# Nanobody design against an Acidobacteriota DUF192 domain-containing protein

Target sequence: MGFLRYLGGHHAQPQAKLRVRIANVTRQSVLADNVEVADHGAARSKGLLGRDGLDQGEGLWIVPCEAVHTIGMRFPIDLVYIDRNKVVKKVRSSVRPWRLSGCLTAHSVIELASGAVLAAKTHRGDALEFSPVDGV

Starting nanobody (VHH), numbered sequentially along the chain: QVQLVESGGGLVQAGGSLRLSCAASGSGSLLFLAGWYRQAPGKQREVVATSDDGGNKDYADSVKGRFTISRDNDKNTVDLQMNNLKPEDTADYYCRAIFLDLDLNIPDYWGQGTQVTVSS

The predicted pose of the binder on its target:
């Protein structure tokens, strides 16, 4: 109840595109360095629909979110499910369009360019750290 | 629209077994994710067991090895087999299910709960 209102309901202004860098502290790797944040209604619902792909380092962090589908997408993606403490609960590599995926023990999901999970050696149980890439 | 109905709760002696069942009703919806949760008096609701889209199962540490979640997509049912029950397992048990509906939404449903009491 209050988490969505806290993130998206604290007077929803049109947001500048907030971007984060996500490090895998456990593996001492960078999972992605240009991840958009989707923390309000329209951004969360749209996801990656309409895009032709993701460049290396790009992604979308959807919060809160426990489940996604890739119906209507045009490219595969990697998925990383994390809990409130940003501990990885589940990973999926190279999820093709027309698939369903979810994790009921997660709080949010990170959608990434295909190959990101493997390159960053990210597994269940890893701890992630987010940092803003904007100057604010 | 989907309605979840739990059954199989009741009173059982410690060491005994119960099987909880959760039946979903509704046309055109695909059962996607399912889980069993519980809430003991004075405590917060906690996850007991989950079954994901790939058939992966996850269990709370306190029930691992004793409880088994299973589902039957043909019957739209999600069951929780509870063996070697302990008084600490006494709680209201809730079924949760997430579906893909005909409009490609992912609605989330909860059952009304079934009471499990384990006596010593």
């Amino acid at each position: 109840m209050g988490f969505l209102r806290y993130l998206g309901g604290h007077h929803a202004q049109p947001q500048a595109k907030l971007r984060v860098r996500i490090a895998n502290v456990t593996r001492q790797s960078v999972l992605a360095d240009n991840v958009e944040v989707a923390d309000h209604g329209a951004a969360r619902s749209k996801g990656l629909l309409g895009r032709d792909g993701l460049d290396q380092g790009e992604g979308l962090w959807i919060v809160p979110c426990e489940a996604v589908h890739t119906i209507g997408m045009r490219f595969p993606i990697d998925l990383v499910y994390i809990d409130r403490n940003k501990v990885v609960k589940k990973v999926r590599s190279s999820v093709r369009p027309w698939r369903l995926s979810g994790c009921l023990t997660a709080h949010s999901v990170i959608e990434l360019a295909s190959g990101a999970v493997l390159a960053a050696k990210t597994h269940r149980g890893d701890a992630l750290e987010f940092s803003p890439v904007d100057g604010v | 629209q989907v309605q979840l109905v739990e059954s199989g709760g009741g009173l059982v002696q410690a060491g005994g077994s119960l099987r909880l069942s959760c039946a979903a009703s509704g046309s055109g919806s695909l059962l996607f994710l399912a889980g069993w949760y519980r809430q003991a008096p004075g405590k917060q609701r906690e996850v007991v067991a989950t079954s994901d889209d790939g058939g992966n199962k996850d269990y709370a540490d306190s029930v691992k090895g004793r409880f088994t979640i299973s589902r039957d997509n043909d019957k739209n049912t999600v069951d929780l087999q509870m063996n070697n029950l302990k008084p600490e397992d006494t709680a209201d048990y809730y079924c949760r299910a997430i579906f893909l509906d005909l409009d490609l939404n992912i609605p989330d449903y909860w059952g009304q709960g079934t009471q499990v009491t384990v006596s010593s």

All structures were predicted, and each effect came from comparing computed interface scores rather than from measurement.

## Trial 1: L33Y/I98T

L33Y/I98T gave a large predicted loss against the starting design, which remained the template. Binder Leu33 in CDR1 had rested on target Gly102 and Leu104, while Ile98 in CDR3 had only grazed that leucine. The variant could not be placed reliably on the target. Tyrosine may have been too bulky for the site, but the two swaps could not be separated.

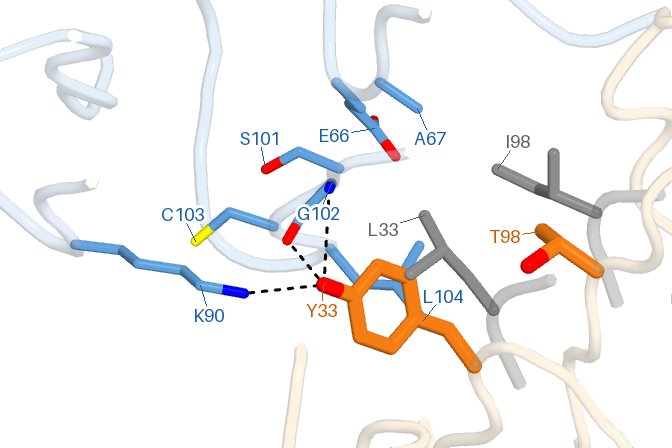
L33Y/I98T near target Glu66, Ala67, Gly102 and Leu104, with old side chains in gray, new ones in orange and target residues in blue. Only one of the repeated predictions is pictured each time, with dashes for its possible hydrogen bonds; the discussion ignores those that don't recur across predictions.

## Trial 2: T50H/D53Q

T50H/D53Q scored below the template. In CDR2, Asp53 had formed salt bridges with target Lys90 and Arg92, lain against Ser101 and hydrogen-bonded to the Gly102 backbone. Neutral Gln53 lost all of this and merely brushed target Leu100. His50 still leaned on target Leu104, as Thr50 had, so the missing charge was the likelier cause.

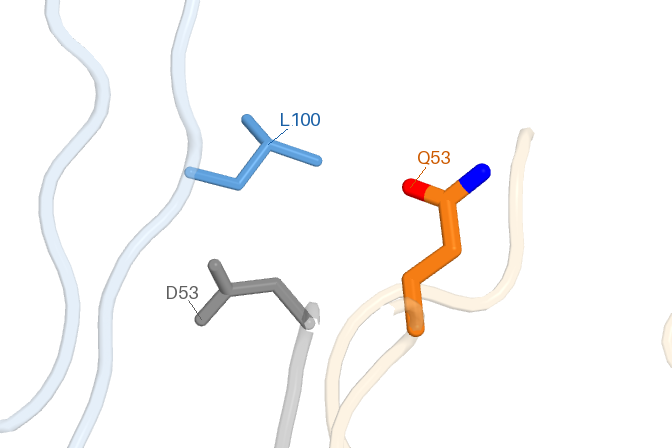
D53Q near target Leu100, with the old binder laid onto the new pose.

## Trial 3: D53K/L100I

D53K/L100I ranked far worse than the template, and no dependable binding arrangement emerged. Lysine put a positive charge where the binder had faced target Lys90 and Arg92, probably turning attraction into repulsion. The CDR3 swap also reshaped binder Leu100, which had made a hydrophobic contact with the target's own Leu100.

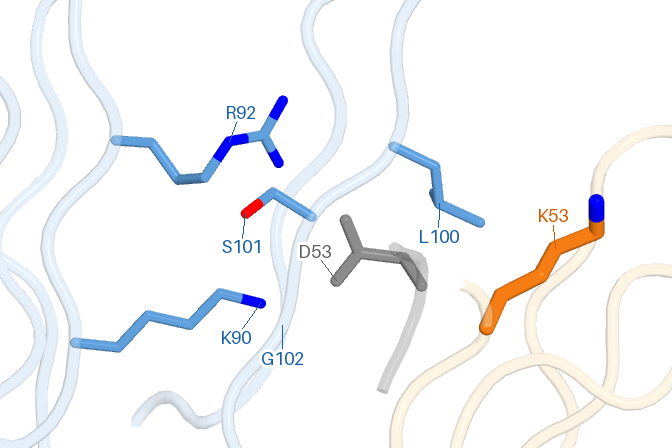
D53K beside target Lys90, Arg92, Leu100, Ser101 and Gly102.

## Trial 4: D53G/L104I

By the score, D53G/L104I was inferior to the template. Glycine had no side chain to offer target Lys90 and Arg92, and position 53 lost its hold. In CDR3, binder Leu104 had sat against target Ile71, but Ile104 found no lasting partner. A new contact between framework Val47 and target Thr105 apparently did not make up for these losses.

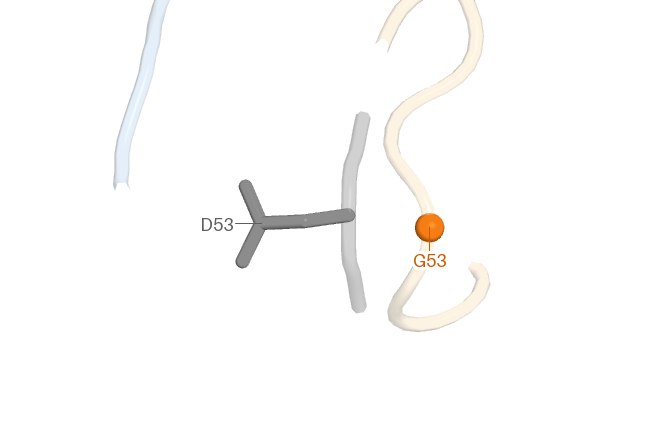
D53G with the old binder laid onto the new pose and no target residue near enough to draw.

## Trial 5: L33Y/D53N

L33Y/D53N was predicted to be severely damaging, and the binder's position became uncertain. Asparagine kept roughly the shape of Asp53 but lacked the charge that had paired with target Lys90 and Arg92. Tyr33 again replaced the leucine lying on target Gly102 and Leu104. Either swap could have been responsible.

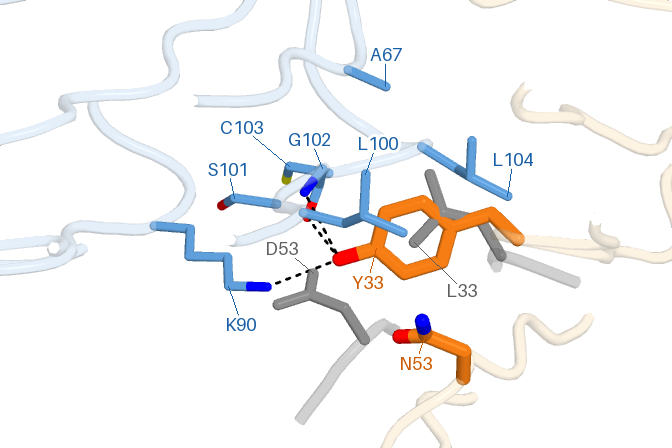
L33Y/D53N near target Lys90, Ser101, Gly102 and Leu104.

## Trial 6: R96L/I106V

A large predicted loss followed R96L/I106V, with no trustworthy model of the complex. Binder Arg96 in CDR3 had formed a salt bridge with Glu66 in a target loop, which leucine could not do. Valine also shortened the side chain that had met target Ala67. The swaps thus plausibly weakened an ionic and a hydrophobic contact at neighboring target residues.

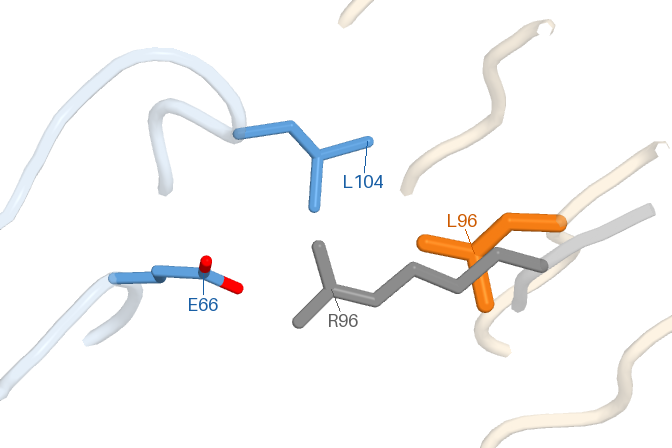
R96L beside target Glu66 and Leu104.

## Trial 7: D53Y/L100I

D53Y/L100I scored far below the template and yielded no convincing placement. Tyrosine set a large, neutral ring where a small carboxylate had engaged target Lys90 and Arg92, a likely mismatch in both size and charge. As in trial 3, the isoleucine swap at the binder's contact with target Leu100 came with a change at 53, so its own effect stayed unknown.

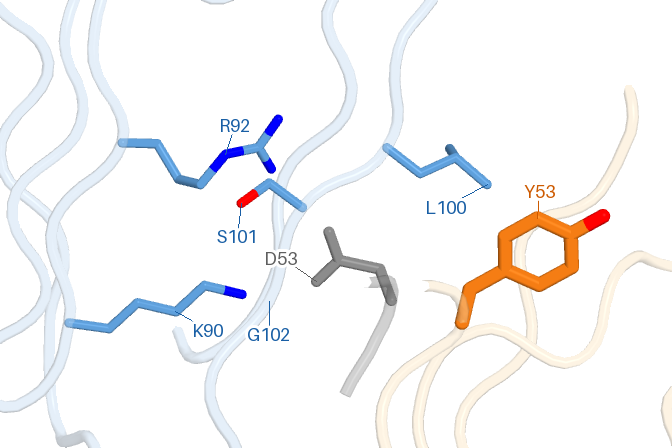
D53Y near target Lys90, Arg92 and Ser101, with the variant laid onto the earlier design's pose.

## Trial 8: L30F/D53P

L30F/D53P ranked worse than the template. In CDR1, Phe30 reached target Leu100, where Leu30 had made no consistent contact, and binder Val47 met target Thr105. Pro53, however, retained none of the aspartate's interactions. Proline is uncharged and restricts the backbone, and the added packing seemingly could not replace the salt bridges to target Lys90 and Arg92.

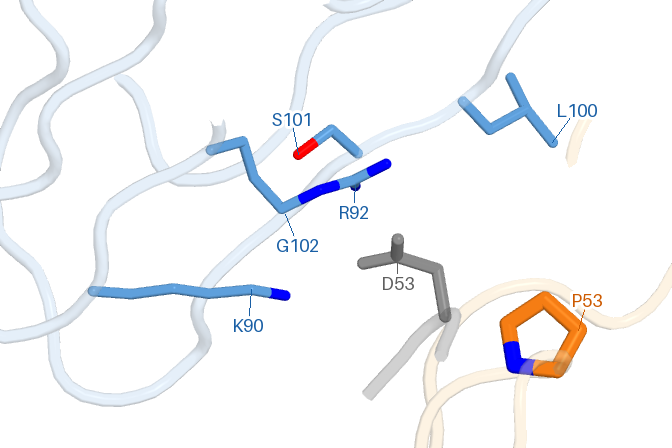
D53P beside target Lys90, Arg92, Leu100, Ser101 and Gly102.

## Trial 9: D58E/R96Q

The result of D58E/R96Q was a predicted loss. In CDR2, the longer Glu58 kept the salt bridge from Asp58 to target Arg124, added another to Lys89, and both touched and hydrogen-bonded to Thr105. Gln96, in contrast, gave up the salt bridge to target Glu66 and only skimmed Glu66 and Leu104. Removing the arginine probably outweighed any benefit at 58.

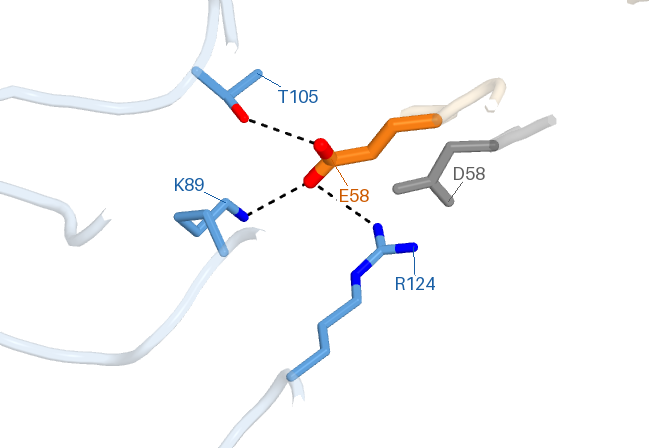
D58E beside target Lys89, Thr105 and Arg124.

## Trial 10: L33Y/L100D

L33Y/L100D was greatly inferior by the score, and its docking was unreliable. Aspartate brought a charge to the binder position that had covered target Leu100, a hydrophobic side chain unable to compensate it. Tyr33 had now appeared in three heavy losses, which cast suspicion on it beside target Gly102 and Leu104, although it was never tested alone.

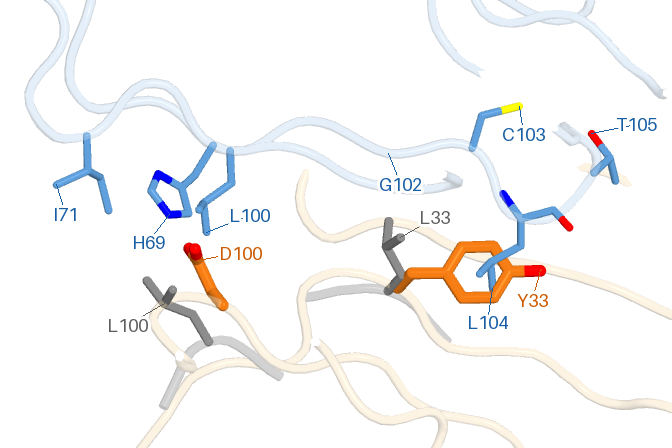
L33Y/L100D near target Ile71, Leu100, Gly102 and Leu104, with the variant laid onto the earlier design's pose.

## Trial 11: T50S/I106M

T50S/I106M was predicted to be tolerated, scoring about level with the template, which was retained. Ser50 still touched target Leu104 despite lacking threonine's methyl group. The long, flexible Met106 extended the isoleucine's contact with target Ala67 along the strand to Val68 and His69, and binder Val47 reached target Thr105. The contacts did not explain why this wider coverage brought no gain.

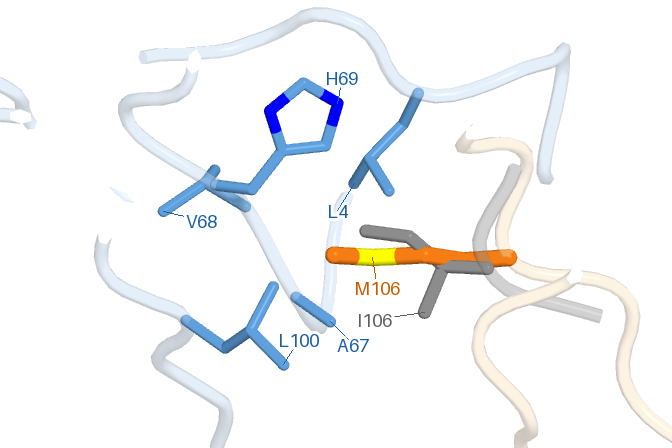
I106M near target Ala67, Val68 and His69.

## Trial 12: D53Q/R96I

With D53Q/R96I the design ranked far worse, and its orientation on the target was left unresolved. The swaps removed both the acid facing target Lys90 and Arg92 and the base facing target Glu66. The loss exceeded that of trial 2, which also carried Gln53, consistent with binder Arg96 providing a separate anchor.

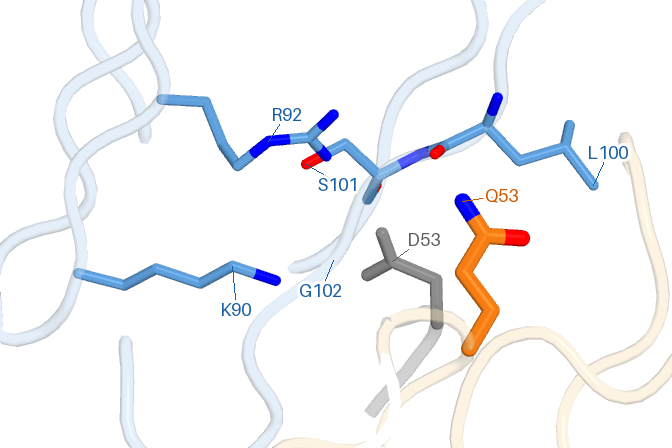
D53Q near target Lys90, Arg92 and Ser101, with the variant laid onto the earlier design's pose.

## Trial 13: D53E/L104F

D53E/L104F gave a predicted gain and became the new template. Glu53 preserved the salt bridges to target Lys90 and Arg92, the packing on Ser101 and the hydrogen bond to the Gly102 backbone. One carbon longer than aspartate, it also reached target Leu100 and hydrogen-bonded to Ser101. Binder Phe104 kept the contact with target Ile71 using a broader side chain, and Val47 met target Thr105.

Unlike every earlier swap at 53, this one kept the negative charge, which probably preserved the anchor. The gain itself could have come from either swap.

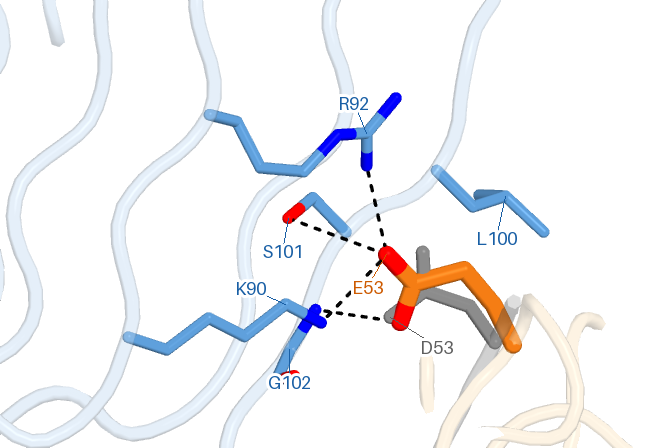
D53E beside target Lys90, Arg92, Leu100, Ser101 and Gly102.

## Trial 14: A34L/G54L

A34L/G54L, added to D53E/L104F, scored above that template and replaced it. In CDR2, Gly54 had lacked a stable partner, whereas Leu54 lay against target Arg92, whose long side chain offers packing surface as well as charge. In CDR1, Leu34 only grazed target Leu104, as alanine had. Binder Ile106 also gained contacts with target Val68 and His69. Leu54 was the more obvious contributor, though an indirect effect of Leu34 remained possible.

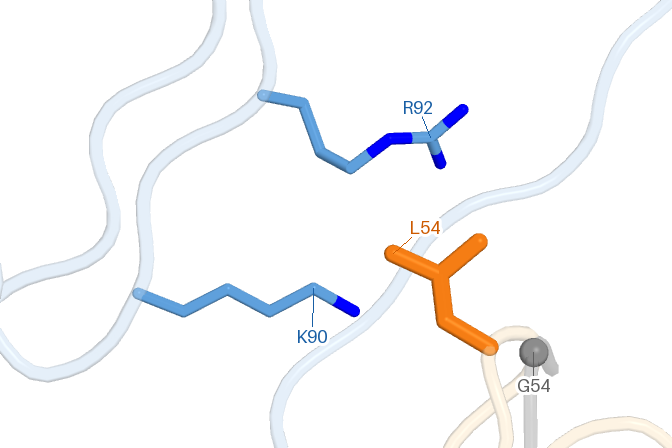
G54L beside target Lys90 and Arg92.

## Trial 15: D58N/I98W

D58N/I98W was predicted to be damaging, and neither swap was kept. Neutral Asn58 lost the salt bridge to target Arg124 and stayed only marginally in touch with it. Binder Ile98 by now packed against target Leu104, and the larger Trp98 kept that contact while spreading onto Glu66 and Ala67. The lost charge pair may have outweighed the extra surface, or the tryptophan may itself have fitted poorly.

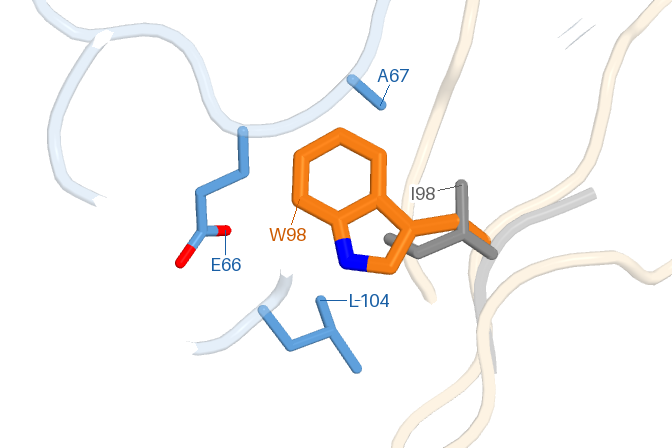
I98W beside target Glu66, Ala67 and Leu104.

## Final design

The best design was the template from trial 14, carrying A34L/D53E/G54L/L104F. It ranked far better than the starting nanobody, and its interface was predicted with confidence.

Final sequence: QVQLVESGGGLVQAGGSLRLSCAASGSGSLLFLLGWYRQAPGKQREVVATSDELGNKDYADSVKGRFTISRDNDKNTVDLQMNNLKPEDTADYYCRAIFLDLDFNIPDYWGQGTQVTVSS

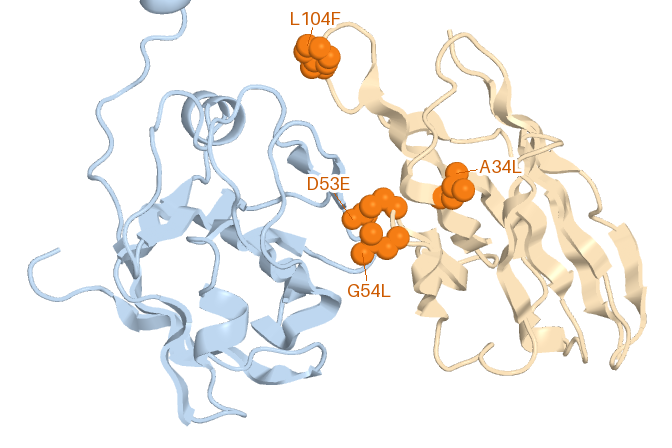
The whole final complex, with the target in pale blue, the binder in pale orange and side chains that differ from the start as orange spheres.

## What the predictions favored against this target

The predictions favored complementary charges, above all an acid at binder position 53. In the final model, Glu53 paired with target Lys90 and Arg92 and hydrogen-bonded to Ser101 and the Gly102 backbone. Binder Asp52 also engaged Lys90, Asp58 paired with target Arg124, and Arg96 with target Glu66.

The remaining surface suited mostly hydrophobic side chains. Binder Leu30, Phe32 and Leu100 gathered on target Leu100, with Phe32 also covering Ala67 and Ser101. Binder Leu33, Thr50 and Ile98 met target Leu104, and Leu54 rested on Arg92. Binder Leu100 and Phe104 shared target Ile71, and the backbone of Phe104 hydrogen-bonded to His69. Binder Ile106 lay along the target strand from Ala67 to His69.

The changes to avoid were neutral or basic residues at binder position 53, loss of Arg96 and, more tentatively, Tyr33, a neutral residue at 58 or replacement of Leu100. Each appeared only in lower-ranked variants, though always beside a second swap. Overall, the predictions favored added packing when the existing salt bridges stayed intact.